Minibinder design against a Bacteriovoracales HPt domain

A glycine, bare of any side chain, leaves an open spot on one helix of the target, an HPt domain-containing protein from Bacteriovoracales. Around it lie a histidine and threonines, then a hydrophobic patch bordered by acidic residues. All structures here are computed, and the effect of each sequence change is inferred from a prediction model's interface score rather than measured.

Target, possibly one domain of the full protein: MGKIIDHAQLNEAVDNDQDVIDVIAQTYLDTYEELYSALKNAYDEKAPDELSRAAHTLKGAISMFFNEALANELQKLEIEAKEGKIRIEASDIEQIKDTLDMLATELKELISDN

Starting binder, 92 residues: QAVLSARTLKEAFNEIRKYAEKNPDVDSDSTKKFKKFFDKLFDNFDDDDDEYARMFSILLERLLYVWIKKVAPGNKKLQKKLSDELDEFRKQ

In silico complex, binder last:
Amino acid sequence: MGKIIDHAQLNEAVDNDQDVIDVIAQTYLDTYEELYSALKNAYDEKAPDELSRAAHTLKGAISMFFNEALANELQKLEIEAKEGKIRIEASDIEQIKDTLDMLATELKELISDN
Amino acid sequence: QAVLSARTLKEAFNEIRKYAEKNPDVDSDSTKKFKKFFDKLFDNFDDDDDEYARMFSILLERLLYVWIKKVAPGNKKLQKKLSDELDEFRKQ
């Protein structure tokens, strides 16, 4: 359960190459908290340009996992923030963190043990 | 630690690919698959987004080392030669 990753699309994109999956997953694990912090800080400062850039960056970072709901949420945030609009609520920002943490958990399970 | 820009990594990929393709031991199917994958990543990359560029540069650099092992399987001399070429780009 907890299917944040679309495994069928991920495996199709990388031709079932576990070494590539390990690199994609580990790179996300190494970077996602920094990317989220940028989003959170931009939201807290009510800085639309920074929020749009942080949302764009996170959307890119999760794109390899083919989660349409998360990608669409980040795209909506990016577009609205580029227009100077911050419609998202604090609880939605926290929910994004929860989803990113769940993705991190799924990716830790996906990485082969050395 | 400084990472190469995505533009510099794209140049490194293309130069290493050209170098590898001149070698008869290079697996052409693996080269085509990784080229397709790298082209897709480069199409989604925006050089003007520094944070996006940093994350993708880390990913691209790590994938280049994986690619080197996959395009010359069982030829550790060629693998070392290709990784030395990538290391040379990192020093620039």
């Amino acid at each position: 359960m907890g299917k944040i990753i679309d495994h069928a699309q991920l495996n199709e994109a990388v031709d079932n190459d576990q070494d590539v999956i390990d690199v994609i997953a580990q790179t996300y694990l190494d970077t996602y908290e920094e990317l989220y912090s940028a989003l959170k800080n931009a939201y807290d400062e009510k800085a639309p340009d920074e929020l749009s850039r942080a949302a764009h960056t996170l959307k890119g970072a999760i794109s390899m996992f083919f989660n349409e709901a998360l990608a669409n949420e980040l795209q909506k945030l990016e577009i609205e923030a580029k227009e100077g609009k911050i419609r998202i609520e604090a609880s939605d920002i926290e929910q994004i963190k929860d989803t990113l943490d769940m993705l991190a958990t799924e990716l830790k399970e996906l990485i082969s043990d050395n | 630690q400084a990472v190469l820009s995505a533009r510099t990594l794209k140049e490194a990929f293309n130069e290493i690919r050209k170098y590898a393709e001149k070698n008869p031991d290079v697996d052409s199917d693996s080269t085509k698959k990784f080229k397709k994958f790298f082209d897709k990543l480069f199409d989604n990359f925006d050089d003007d987004d520094d944070e996006y560029a940093r994350m993708f540069s880390i990913l691209l650099e790590r994938l280049l080392y994986v690619w080197i092992k996959k395009v010359a399987p069982g030829n550790k001399k060629l693998q070392k030669k290709l990784s030395d070429e990538l290391d040379e780009f990192r020093k620039q």

The binder meets the target mainly through helices 2 and 3 and the loop between them. All edits are to the binder. Each mutant is built on and compared with the reference, the best design so far, and its edits carry forward only if it becomes the new reference.

1. The edits are F37→L, E51→N, Y52→I and L59→G. F37 touches target V14, V20 and M64, Y52 covers target T57 and G60, and L59 rests on target V23, I24 and T27; E51 has no stable contact. The mutant is inferior by the score. L37 keeps only M64, I52 only T57, and G59 hardly reaches the target. Binder R62 also loses its hydrogen bond to target T27. Stripping the side chain from 59 plausibly leaves a cavity, though four edits share the result.

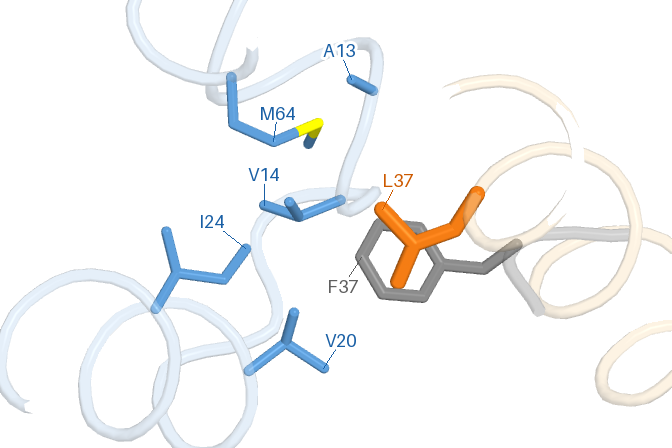
F37→L near target V14, V20 and M64, with the old side chain gray, the new one orange and target residues blue. Dashes in these pictures mark polar contacts in a single prediction; the description keeps to bonds found in a majority of the models.

2. D49→H changes a loop residue that grazes target R53, H56 and T57, and R54→L replaces the salt-bridge partner of target E34. The pair is predicted to be neutral. H49 lies against R53 and H56, while L54 touches E34 without pairing charges. Either gain and loss cancel or neither matters much.

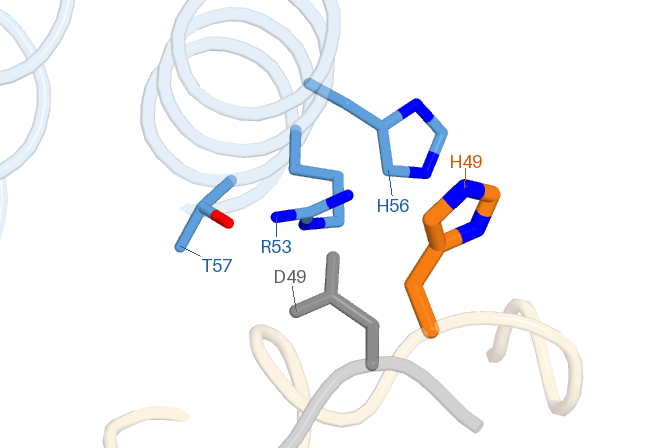
D49→H beside target R53, H56 and T57.

3. L59→I and L63→G alter the helix 3 leucines that together cover target V20, V23, I24 and T27. The modelled interface deteriorates sharply. The binder cannot be placed with confidence, so no new contacts can be read. Glycine removes a hydrophobic side chain and tends to destabilize helices, but the branched isoleucine may also fit poorly.

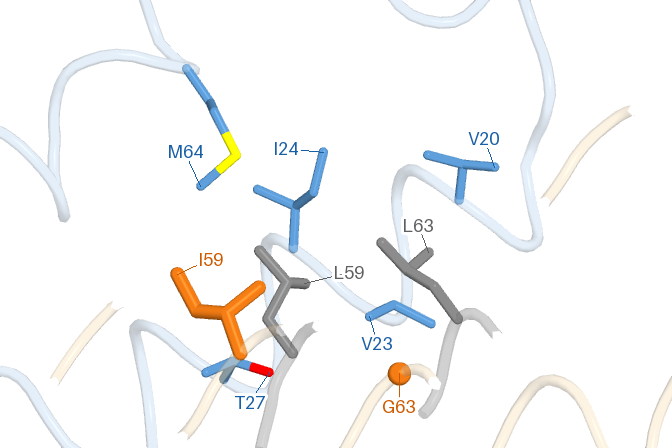
L59→I and L63→G by target V20, V23, I24 and T27.

4. R54→S, F56→M, L59→F and R62→P all fall in helix 3. R54 pairs with target E34, F56 covers target G60, and L59 sits on the hydrophobic patch. R62 touches target V23, hydrogen-bonds to T27 and forms a salt bridge with D30. The set is predicted to be harmful. S54 and M56 make no lasting contact, F59 moves to target T27, Y28, A61 and M64, and P62 keeps only V23. Lost polar bonds and a proline within the helix are likely costs.

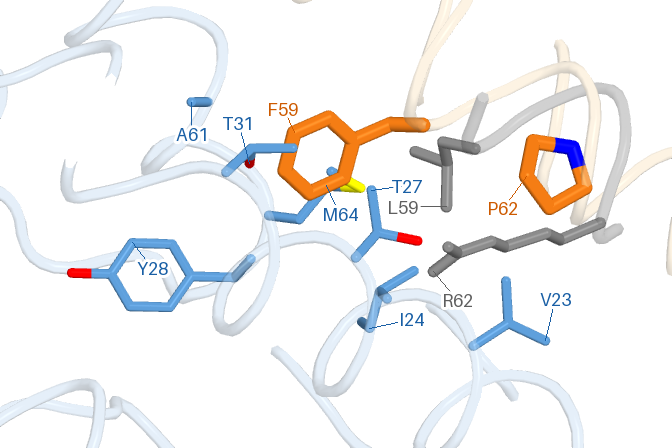
L59→F and R62→P near target V23, T27, Y28, A61 and M64.

5. F37→L shrinks the residue on target V14, V20 and M64, while K70→L replaces the lysine paired with target D17 and D19. The prediction is deleterious. L37 again holds only M64, and L70 scarcely meets the aspartates. Leucine cannot complement their charge, a plausible cause, although neither edit is isolated.

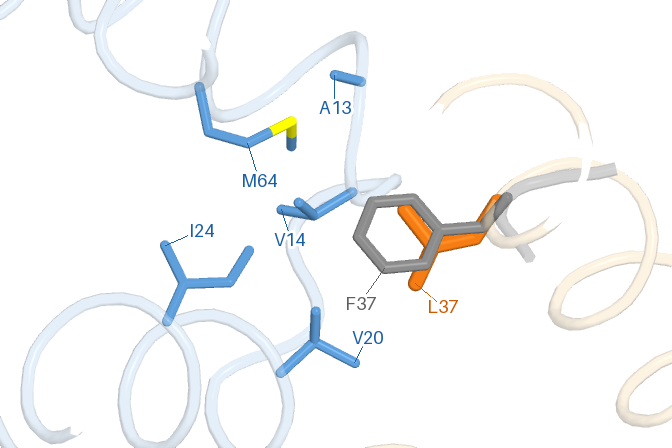
F37→L among target A13, V14, V20, I24 and M64.

6. F37→Y adds a hydroxyl to the ring facing target V14, V20 and M64, and R62→H shortens the residue reaching target V23, T27 and D30. This mutant is far inferior by the score. No reliable binding arrangement emerges. The hydroxyl may suit its nonpolar surroundings poorly, and histidine lacks arginine's reach and dependable charge, but no contacts are available to test either idea.

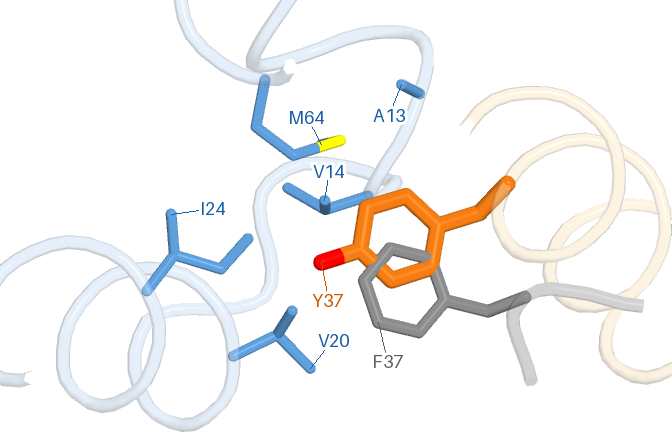
F37→Y near target V14, V20 and M64.

7. The edits are F45→A, D48→E, D49→H and M55→F. F45 and D48 have no regular target partner, D49 brushes target R53, H56 and T57, and M55 touches target T31 and A61. The modelled interface improves, and this mutant becomes the reference. F55 lies on target T27 and A61, H49 contacts target R53 and H56, and both H49 and binder D47 hydrogen-bond to H56. A45 and E48 stay clear of the target, and the salt bridge from binder R54 lapses. A broad ring over small side chains may help, as may the new hydrogen bonds.

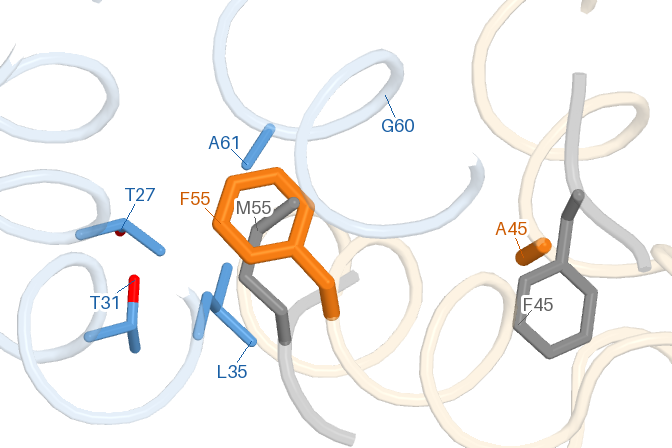
M55→F and F45→A, shown with target T27, T31 and A61.

8. F37→L, N44→L and I58→L introduce leucines. F37 touches target V14, V20 and M64, N44 has no persistent contact, and I58 now only skims target T27. The combination is predicted to be beneficial and is adopted as the reference. L58 settles against T27, L44 grazes target S63, and L37 lightly meets target A13, V20 and M64. Binder H49 loses its hydrogen bond. Leucine's fit at 58 and its preference for helices may contribute. F37→L is evidently tolerable here, which points toward its companion edits in mutants 1 and 5.

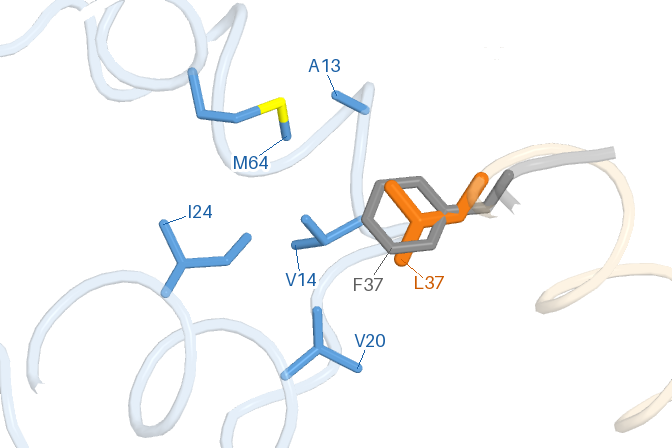
F37→L with target A13, V20 and M64 nearby.

9. K33→L replaces the salt-bridge partner of target D15, E48→D shortens a loop residue with no settled contact, and L58→A trims the side chain on target T27. The modelled interface deteriorates. L33 still touches D15 but cannot pair with its charge, and neither D48 nor A58 engages the target. Either the lost salt bridge or the lost packing could be responsible.

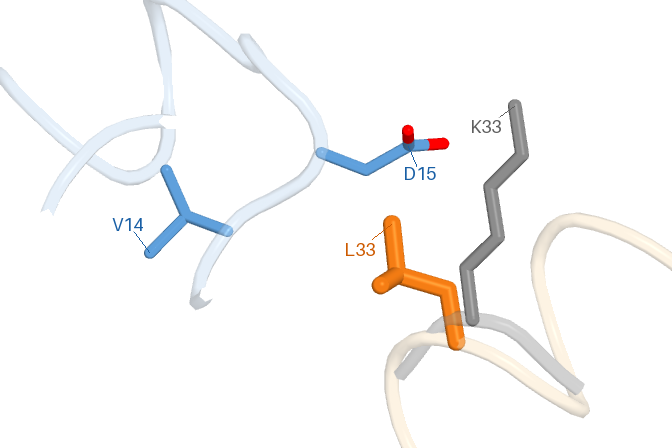
K33→L beside target V14 and D15.

10. F34→N and L63→F change two residues resting on target V20, with L63 also touching V23. The edits are predicted to be strongly deleterious. N34 makes only glancing contact with target V14, D17 and V20, whereas F63 keeps both valines and adds target I24. Asparagine probably covers V20 poorly, and the larger ring at 63 may crowd the interface.

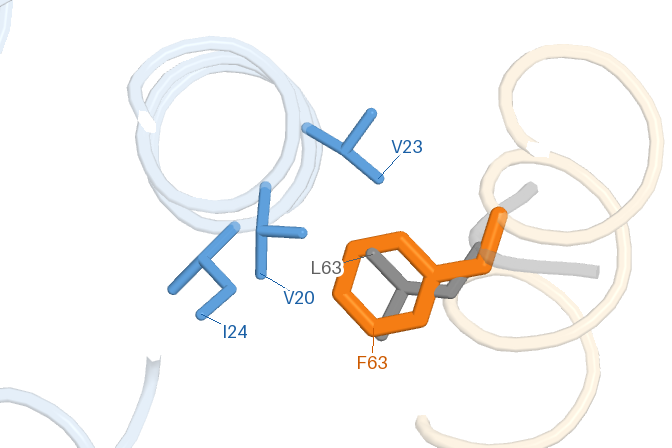
L63→F against target V20, V23 and I24.

11. K33→F, F34→R and E48→Q alter the lysine paired with target D15, the ring on target V20 and a loop residue without a partner. By the score, the result is greatly inferior. F33 touches target V14 and D15, R34 forms a salt bridge with target D17, and Q48 hydrogen-bonds to target T57. These gains apparently cannot offset losing the D15 salt bridge and the cover over V20.

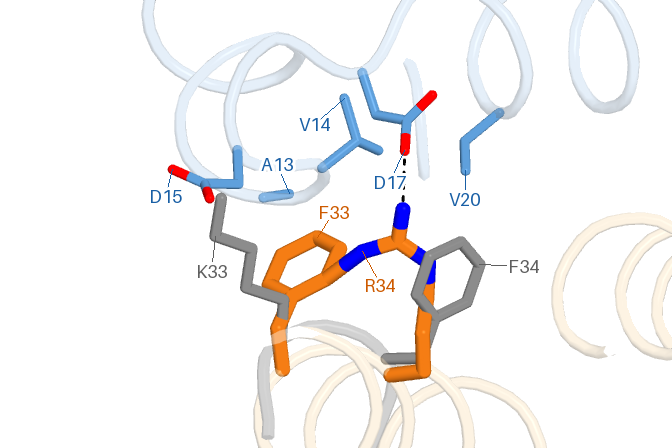
K33→F and F34→R near target V14, D15, D17 and V20.

12. The edits are Y19→K, E51→G and Y52→E. Y19, in helix 1, has no steady contact, and E51 brushes target L35 and T57. Y52 lies over target H56, T57 and G60, with a backbone hydrogen bond to T57. Together they are predicted to be harmless, and the reference stands. None of the new residues holds the target, but binder R54 regains its salt bridge with target E34. Y52 seems dispensable despite its contacts.

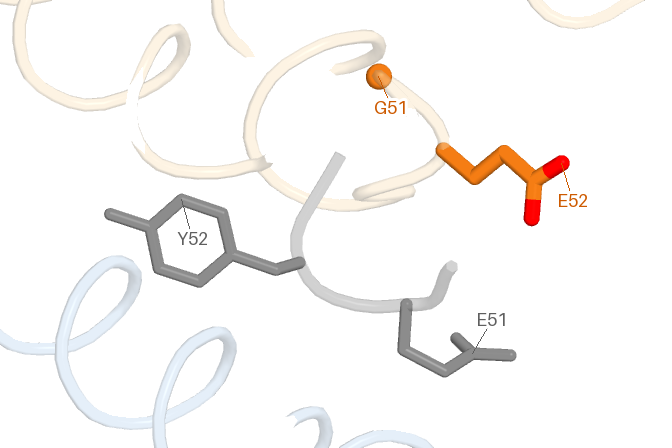
Y52→E and E51→G, with the old binder laid onto the new pose and no target residue close enough to draw.

13. L37→R, E48→K and L59→Y replace a light contact with target A13, V20 and M64, an unpartnered loop residue, and the leucine on target V23, I24 and T27. The mutant is predicted to be harmful. The binder shifts: R37 pairs with target D17 and D19, Y59 keeps I24 and T27 but loses V23, and K48 remains free. Binder K33 and F34 lose their packing on target D15 and V20. The added charge and bulk may displace contacts that matter more.

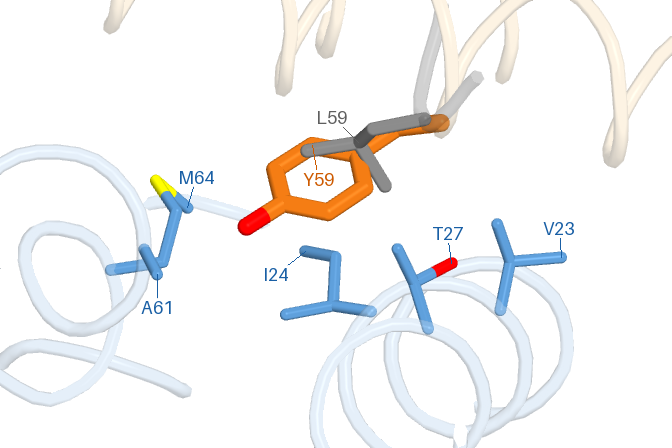
L59→Y by target V23, I24 and T27.

14. F56→T removes the ring over target G60, and R62→Y exchanges the arginine on target V23, T27 and D30. The modelled interface deteriorates severely. The binder moves, T56 loses contact, Y62 only grazes T27, and binder L58 leaves T27 too. Losing the arginine's hydrogen bond and salt bridge is a likely cause, though never tested alone.

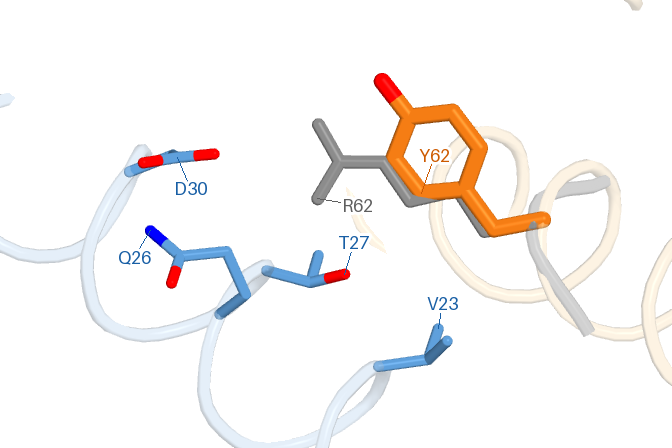
R62→Y near target V23, Q26, T27 and D30.

15. E51→K, Y52→D and F56→L change a residue skimming target L35 and T57, the tyrosine on target H56, T57 and G60, and the other ring on G60. The score is essentially unchanged, so the reference stays. K51 has no stable partner, D52 brushes target R53 and T57, and L56 only just reaches G60. Binder R54 again pairs with target E34, perhaps compensating. A ring at 56 appears not to be essential.

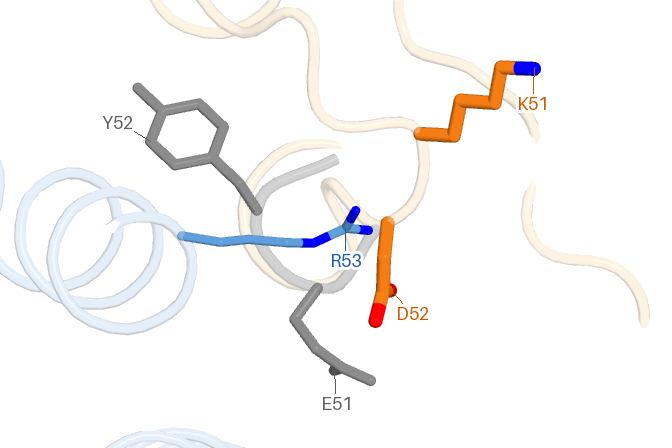
Y52→D and E51→K near target R53, with the old binder laid onto the new pose.

16. The edits are K33→R, E51→Q, F55→V and L59→N. K33 pairs with target D15, E51 grazes target L35 and T57, F55 covers target T27, T31 and A61, and L59 rests on target V23, I24 and T27. This mutant is inferior by the score. R33 bridges both D15 and target D17, Q51 is free, V55 keeps only T31, and N59 hydrogen-bonds to T27 but leaves V23 and I24. Lost hydrophobic cover probably outweighs the extra polar bonds.

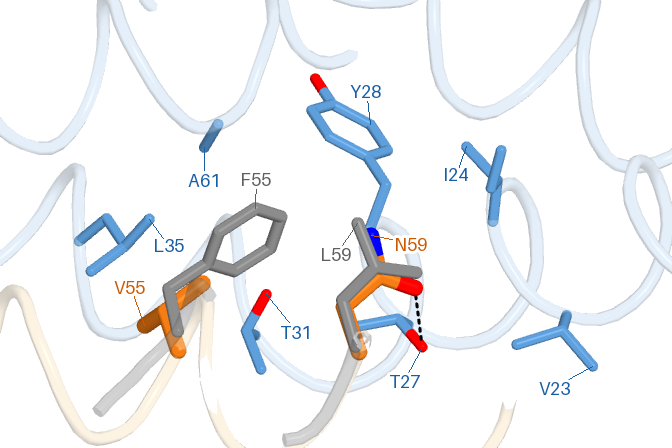
F55→V and L59→N by target V23, I24, T27, T31 and A61.

17. A2→P changes an N-terminal residue with no regular target contact, and F56→W enlarges the ring on target G60. The pair is predicted to be helpful and becomes the reference. P2 remains off the interface, while W56 lies on G60. Binder D47 gains a backbone hydrogen bond to target H56, and binder E48 replaces Y52 on target T57, adding a hydrogen bond. The broad indole probably suits the space above glycine, although an effect of P2 cannot be excluded.

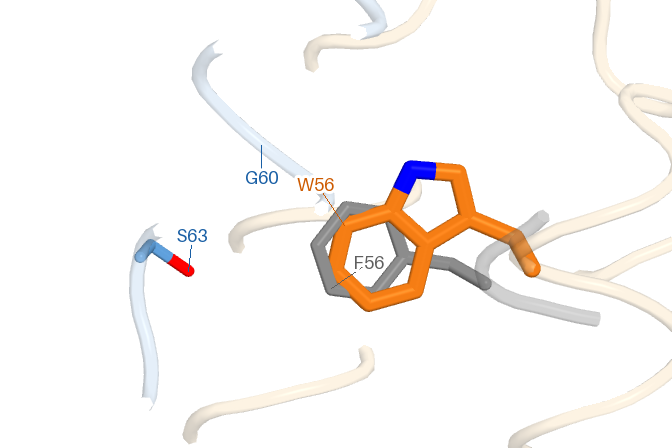
F56→W by target G60 and S63.

Mutant 17 is the best overall, far superior to the start by the score and with a confidently predicted interface. It carries A2→P, F37→L, N44→L, F45→A, D48→E, D49→H, M55→F, F56→W and I58→L.

Final binder: QPVLSARTLKEAFNEIRKYAEKNPDVDSDSTKKFKKLFDKLFDLADDEHDEYARFWSLLLERLLYVWIKKVAPGNKKLQKKLSDELDEFRKQ

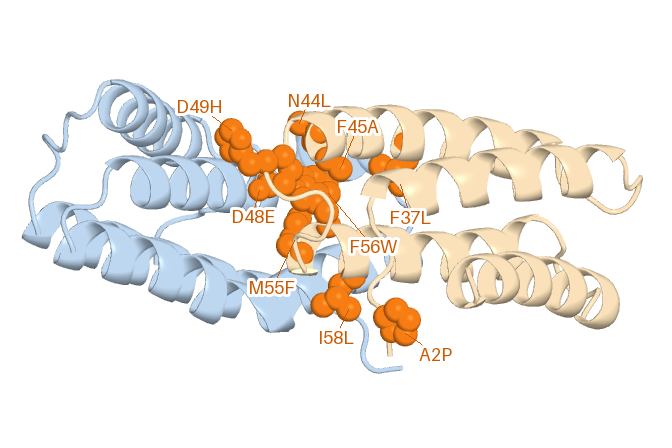
The final complex, with the target pale blue, the binder pale orange and side chains that differ from the start as orange spheres.

Because every mutant combines edits, preferences at single positions are inferences. The predictions favor hydrophobic cover of target V20, V23, I24 and T27 by binder F34, L58, L59 and L63, with L37 and L41 nearby on target V20 and M64. They favor broad rings over small target residues: F55 on T27 and A61, and W56 on G60. At the acidic border they favor binder R62 for target T27 and D30, K33 for D15, and K70 for D17 and D19. Polar binder residues 47 to 49 suit target R53, H56 and T57, while binder 51, 52 and 54 appear tolerant.

The predictions disfavor glycine or proline at the contact positions of helix 3, polar residues at binder 34 or 59, aromatic rings at 59 or 63, replacing R62, and removing the charge at 33 or 70. New salt bridges do not rescue the mutants that give up hydrophobic cover.